Biochemist: The target is a DUF5615 domain-containing protein from Spirosoma: MNVLLDEQIDVRMKLALQEFSACTVQDKGWLGVKNGVLRERLNQEGFRFFITADKNIPFQQNLTLTNFTIILLDTPTLLWPHQQQFIPKLTTLLTLPPETLVKIVHISVEGLSRGKKIASLKILLEPEQILFL

The starting nanobody, numbered sequentially along the chain, is: QVQLQESGGGLVQPGGSLRLSCAASGSLLSALFTGWYRQDPGKGRELVALILSDGDVFYAGSVKGRFTISRDNAKNTVYLEMSSLKPEDTAVYYCNAILKLGIGNYEYFWGQGTQVTVSS

Predicted complex (target, then binder):
């Protein structure tokens, strides 16, 4: 399973997700690559998942050209204590079978944390793909 | 090993309702998720609904507001309540479950499928 971590994702997430063979855009030498080129590289290398904290979700206008699932971490901050709390939900979602053709999974914060603890995580939004018919 | 058996499919008129059941032969308490997929002839399976181990649910946009997934842990059963059914909902419906057996070791279980036909 091929999982690509965007540049806003703390590098410690790579170790936390090592059983899914997670790598970073830094590992691939893809820092600064524009979204159109990045999408094509993700498609060509057969990545199943792209994990990002960029709330201006990359590729959103051309999802029909995207062959992978985008997982958005809507985290309060980019600090590791906040990102770390997404790991259980991520671990579950990364086991989705290939038959699951979901384009975007948005994991949001419920009851915004006081200090370092997030009250809960919810899946909010998935853009619908209209296939033939 | 866990075996999944769907039931509750059938022929129904547009606007009608059905309740699908997916009974498991073993515990689903450790399942990372359970869910429903559907397949039209000649097409791949598409996600309909998921329920995660923490109770969080997810629906395909085409069924959101019309379908409800739920789980009864005491009965080891997952349900899909379908309402306002449309001819486009005609498909074979499959339940599945994913259990973690160990580090990097996941097992996927699929039922045999149940036919839902929405037609006048």
């Amino acid at each position: 399973m091929n999982v690509l971590l965007d540049e806003q994702i703390d590098v410690r997430m790579k170790l936390a997700l090592q059983e899914f063979s997670a790598c970073t855009v830094q590992d691939k030498g893809w820092l600064g690559v524009k979204n159109g080129v990045l999408r094509e590289r993700l498609n060509q290398e057969g990545f199943r998942f792209f994990i990002t904290a960029d709330k201006n979700i990359p590729f959103q206008q051309n999802l029909t050209l995207t062959n992978f699932t985008i997982i958005l971490l809507d985290t309060p901050t980019l600090l590791w204590p906040h990102q770390q709390q997404f790991i259980p939900k991520l671990t579950t979602l990364l086991t989705l079978p290939p038959e699951t053709l979901v384009k975007i999974v948005h994991i949001s914060v419920e009851g915004l944390s006081r200090g370092k603890k997030i009250a809960s995580l919810k899946i909010l939004l998935e853009p619908e793909q209209i296939l033939f018919l | 090993q866990v075996q999944l058996q769907e039931s509750g499919g059938g022929l129904v008129q547009p606007g009608g309702s059905l309740r699908l059941s997916c009974a498991a032969s073993g515990s689903l308490l450790s399942a990372l998720f359970t869910g429903w997929y559907r397949q039209d002839p000649g097409k791949g399976r598409e996600l309909v609904a998921l329920i995660l181990s923490d109770g969080d649910v997810f629906y395909a946009g085409s069924v959101k507001g019309r379908f409800t997934i739920s789980r009864d842990n005491a009965k080891n059963t997952v349900y899909l309540e379908m309402s306002s059914l449309k001819p486009e909902d005609t498909a074979v419906y499959y339940c599945n479950a994913i259990l973690k057996l160990g580090i990097g070791n996941y097992e996927y279980f699929w039922g045999q499928g149940t036919q839902v036909t929405v037609s006048s």

Structural biologist: Every structure and binding outcome here comes from prediction, not measurement.

Biochemist: What does Ile98 to Thr do, in the binder's CDR3?

Structural biologist: It is predicted to be tolerated, with no real change. Either side chain only grazes target Thr95 and Pro97, so little seems at stake, although the binder repositions. The starting design remains the running best.

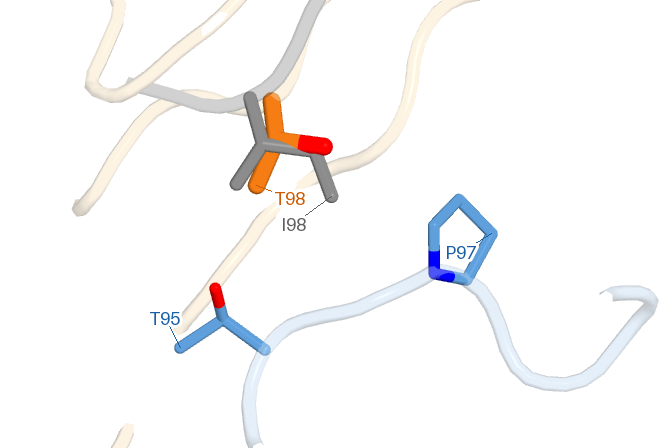
Ile98 to Thr beside target Thr95 and Pro97, with the old side chain gray, the new one orange and target residues blue. In every panel, a dashed line is a polar contact in that particular model; the text goes by what most predictions agree on, which may be fewer bonds.

Biochemist: And Tyr106 to His, in the same loop?

Structural biologist: That ranks worse. Histidine keeps the contacts with target Phe20 and Thr95 but loses the hydrogen bond to Glu19, probably because it lacks tyrosine's reach.

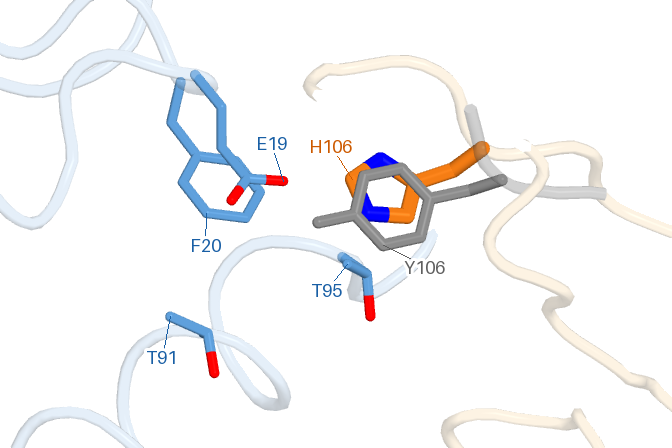
Tyr106 to His, with target Glu19, Phe20 and Thr95.

Biochemist: What about Phe58 to Leu, in CDR2?

Structural biologist: It ranks about level, so Phe58 stays. Leucine still rests against target Ile123 and trades Val102 for Leu125, suggesting that a smaller hydrophobic group can serve here.

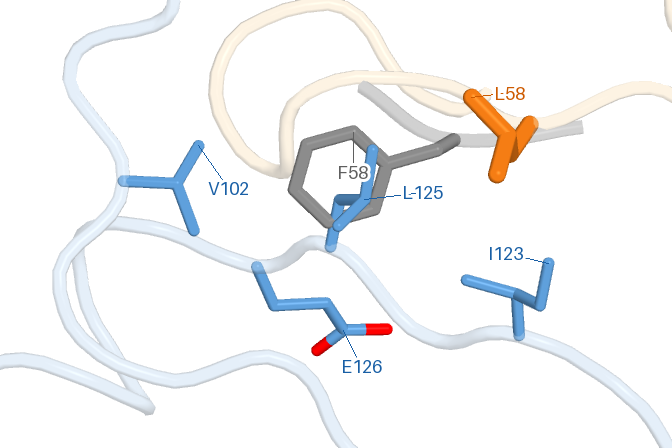
Phe58 to Leu, with target Val102, Ile123 and Leu125.

Biochemist: Suppose Ile98 to Thr comes with Lys100 to Pro, also in CDR3.

Structural biologist: The pair is inferior by the score. Proline gives up the salt bridge to target Glu19, the binder moves, and its framework Tyr37 loses its contacts. Since Thr98 alone is tolerated, proline is the likely cause.

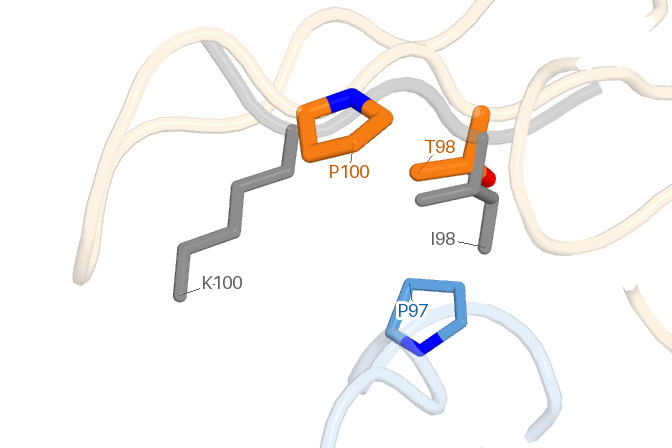
Ile98 to Thr and Lys100 to Pro near target Pro97, with the old binder overlaid on the new pose.

Biochemist: How does Leu52 to Ala fare, in CDR2?

Structural biologist: Predicted affinity is lower. Leucine lies against target Thr92 and Ile123, whereas alanine appears too short to reach. Nearby, binder Asp56 loses its salt bridge to target Lys122.

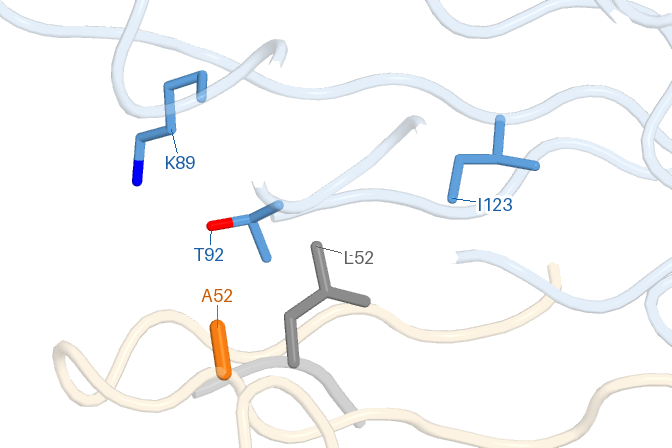
Leu52 to Ala, with target Lys89, Thr92 and Ile123.

Biochemist: And Asp56 to Glu in CDR2, together with Tyr106 to Lys?

Structural biologist: This design ranks far worse and cannot be placed reliably. In the running best, Asp56 pairs with target Lys89 and Lys122, while Tyr106 engages Glu19, Phe20 and Thr95. Lengthening the acid or removing the ring could each be responsible.

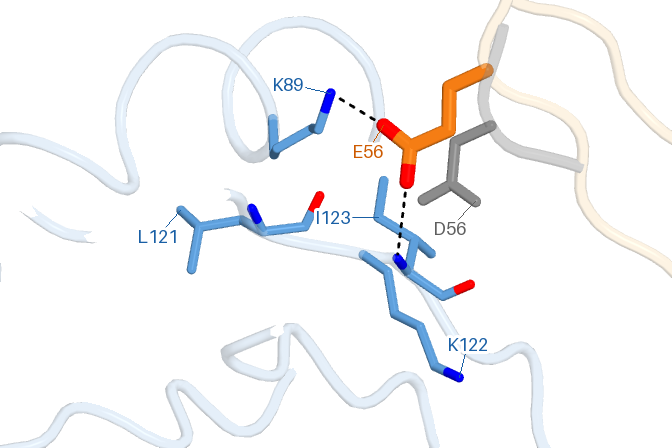
Asp56 to Glu, with target Lys89, Lys122 and Ile123.

Biochemist: What happens with Leu52 to Lys?

Structural biologist: It is computed to be favorable and becomes the running best. Lysine replaces leucine's contacts with no lasting ones of its own, so local chemistry doesn't explain the gain. The binder settles differently: its Tyr108 gains target Leu96 and Pro98, and its Trp110 hydrogen-bonds to Glu99, while CDR1 loses contacts. That rearrangement may be the benefit.

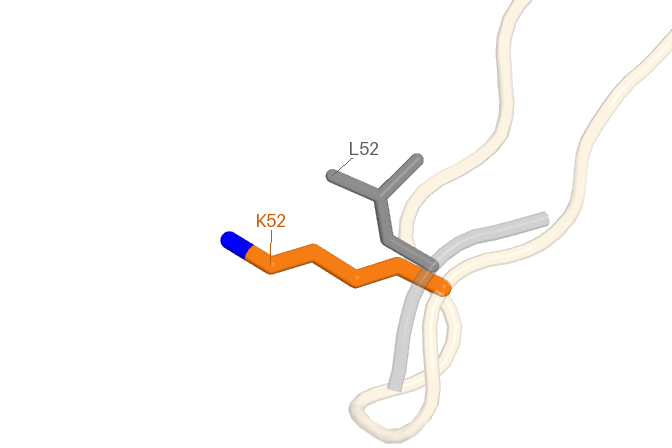
Leu52 to Lys, with the old binder overlaid on the new pose and no target residue near enough to draw.

Biochemist: With Lys52 in place, what of Ile98 to Asp and Gly104 to Asp, both in CDR3?

Structural biologist: They are predicted to be severely damaging, leaving the binding mode uncertain. Ile98 skims target Thr95, Leu96 and Pro97, and the Gly104 backbone hydrogen-bonds to Glu19. One new acid could sit poorly by that largely nonpolar stretch, and the other could repel the glutamate.

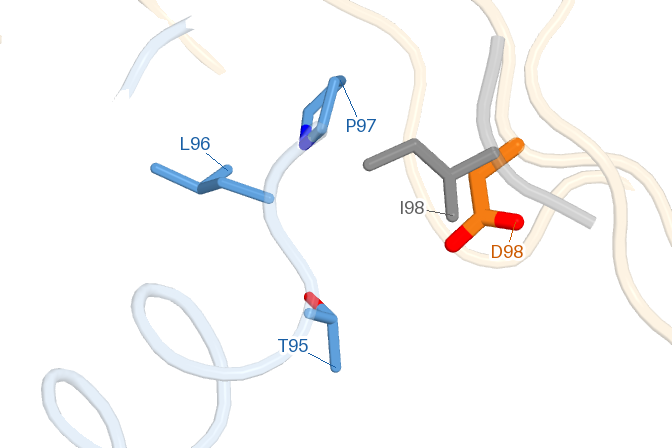
Ile98 to Asp, overlaid on the earlier pose, with target Thr95, Leu96 and Pro97.

Biochemist: How about Lys100 to Arg with Tyr108 to Leu, in CDR3?

Structural biologist: Predicted affinity is much lower, with no dependable placement. Arginine preserves the charge that pairs with target Glu19. Leucine, however, cannot reproduce tyrosine's hydrogen bond to the target's Thr95 backbone, or its broad cover of Leu96, Pro97 and Pro98. That makes it the likelier culprit, though it isn't isolated.

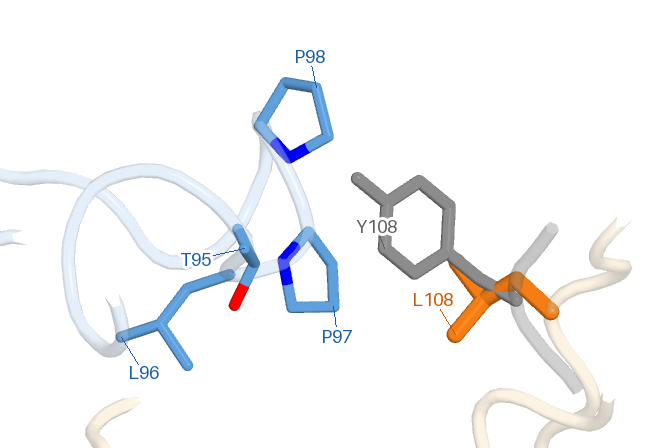
Tyr108 to Leu, overlaid on the earlier pose, with target Thr95 through Pro98.

Biochemist: And Phe58 to Gln?

Structural biologist: It is far inferior by the score, and no convincing complex emerges. In the running best, the ring lies against target Lys89 and Thr92. A neutral amide may sacrifice that packing without offering enough in return.

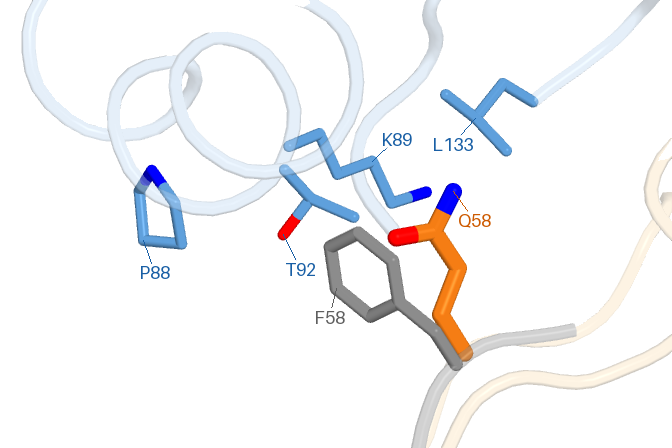
Phe58 to Gln, overlaid on the earlier pose, with target Pro88, Lys89 and Thr92.

Biochemist: What about Phe33 to Ile in CDR1, plus Ile103 to Pro in CDR3?

Structural biologist: Together they rank better and join the running best. Phe33 leans on target Thr92, whereas isoleucine just brushes Thr95, and proline touches target Glu19 more lightly than Ile103 does. Thinner contacts don't explain the improvement. Proline might steady the loop, but neither mutation can take sole credit.

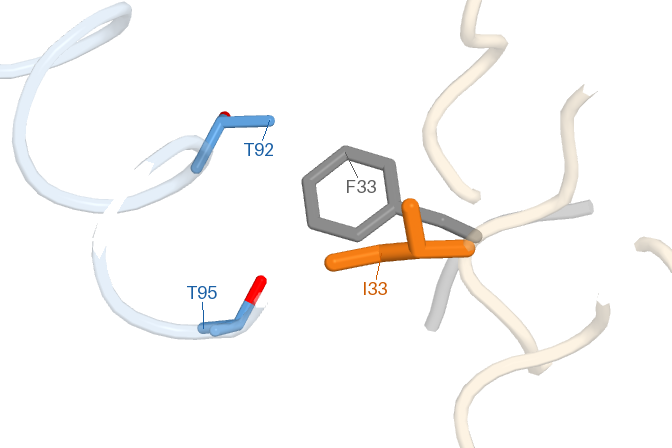
Phe33 to Ile, with target Thr92 and Thr95.

Biochemist: On that background, what do Thr34 to Ile in CDR1, Phe58 to Glu and Lys100 to Arg do?

Structural biologist: The combination is predicted to be advantageous and is carried forward. Glu58 gives up the ring's contacts with target Pro88 and Thr92 but forms a salt bridge with Lys89, which neutral glutamine could not offer. Arg100 keeps the bridge to target Glu19, and position 34 has no persistent contact either way. Binder Ile33 and Lys52 now meet target Thr92, the lysine through a hydrogen bond. The new charge pair plausibly helps, but the mutations arrive together.

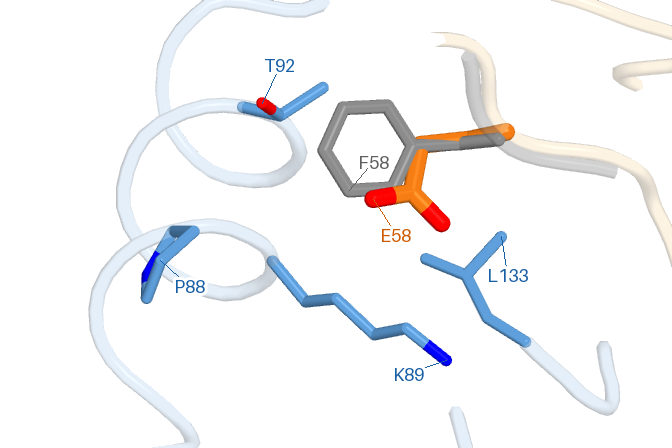
Phe58 to Glu, with target Pro88, Lys89 and Thr92.

Biochemist: And Asn96 to Pro, at the base of CDR3?

Structural biologist: It is computed to be strongly unfavorable. Both residues hardly reach target Pro97, yet the binder moves, losing contacts with target Thr92 and Lys89. Proline may distort the strand supporting the loop.

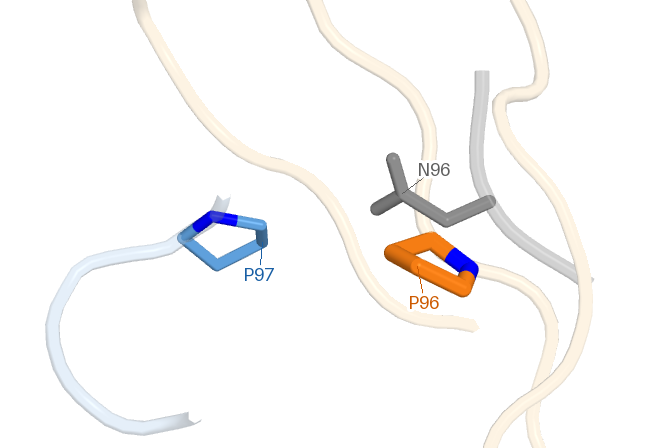
Asn96 to Pro, beside target Pro97.

Biochemist: What of Leu50 to Gln with Lys52 to His, in CDR2?

Structural biologist: That ranks much worse, with no trustworthy orientation. Leu50 nestles against target Leu96, and Lys52 hydrogen-bonds to Thr92. Glutamine may spoil the hydrophobic contact, or histidine may miss the threonine.

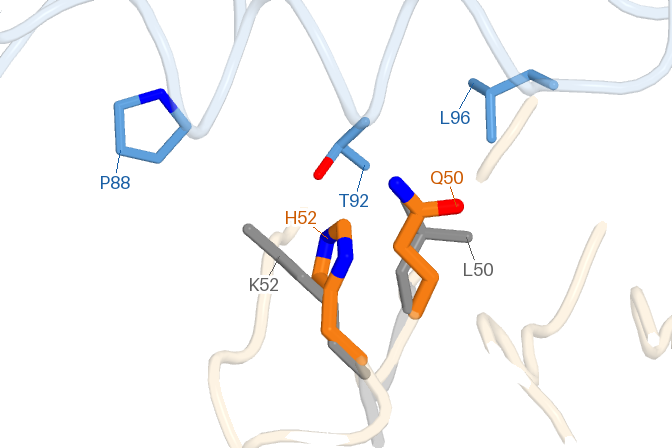
Leu50 to Gln and Lys52 to His, overlaid on the earlier pose, with target Pro88, Thr92 and Leu96.

Biochemist: And Lys52 to Arg, Tyr59 to His in CDR2, and Tyr108 to Phe?

Structural biologist: Predicted affinity is far lower, and the arrangement is unresolved. Phenylalanine lacks the hydroxyl for bonding to the target's Thr95 backbone, and bulkier arginine may fit poorly at Thr92. Tyr59 only grazes target Phe132 and Leu133. The blame can't be apportioned.

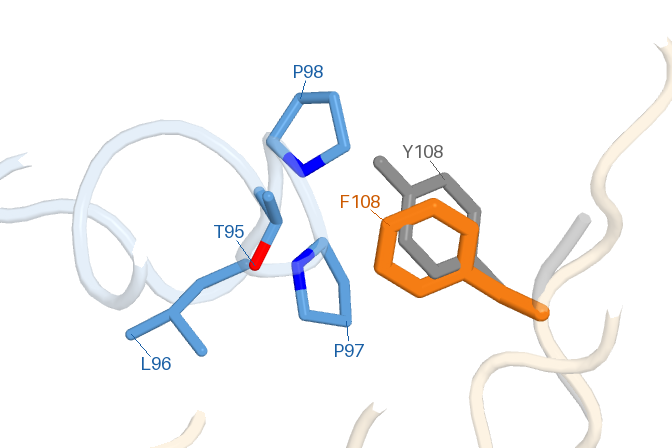
Tyr108 to Phe, overlaid on the earlier pose, with target Thr95 through Pro98.

Biochemist: Which design is best overall?

Structural biologist: The one carrying Ile33, Ile34, Lys52, Glu58, Arg100 and Pro103, which ranks far better than the start and has a confidently predicted interface: QVQLQESGGGLVQPGGSLRLSCAASGSLLSALIIGWYRQDPGKGRELVALIKSDGDVEYAGSVKGRFTISRDNAKNTVYLEMSSLKPEDTAVYYCNAILRLGPGNYEYFWGQGTQVTVSS

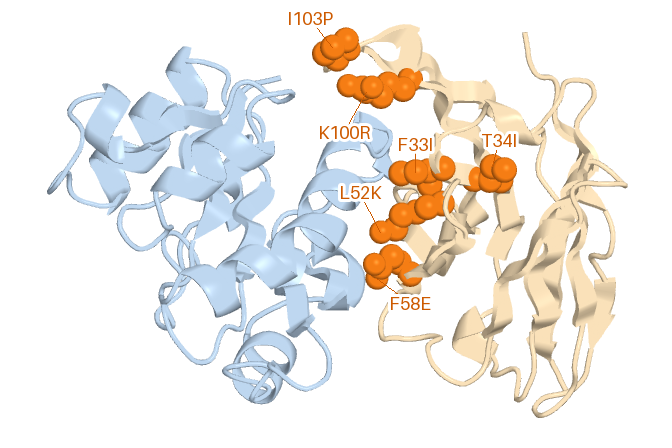
The final complex, with the target pale blue, the binder pale orange and the changed side chains as orange spheres.

Biochemist: So what does this target want from a binder?

Structural biologist: The predictions favor nonpolar and aromatic cover for the target's stretch from Thr95 to Thr100, supplied by binder Tyr37, Leu50, Ile98, Tyr108 and Trp110. Around it, they favor matched polar partners: a positive residue at binder position 100 and tyrosine at 106 for target Glu19, lysine at 52 for target Thr92, and glutamate at 58 for target Lys89.

They disfavor alanine at binder position 52, glutamine at 58 and proline at 96 or, probably, 100. Designs replacing Tyr106 or Tyr108, or adding acids at 98 and 104, also rank worse, though mostly with several mutations at once.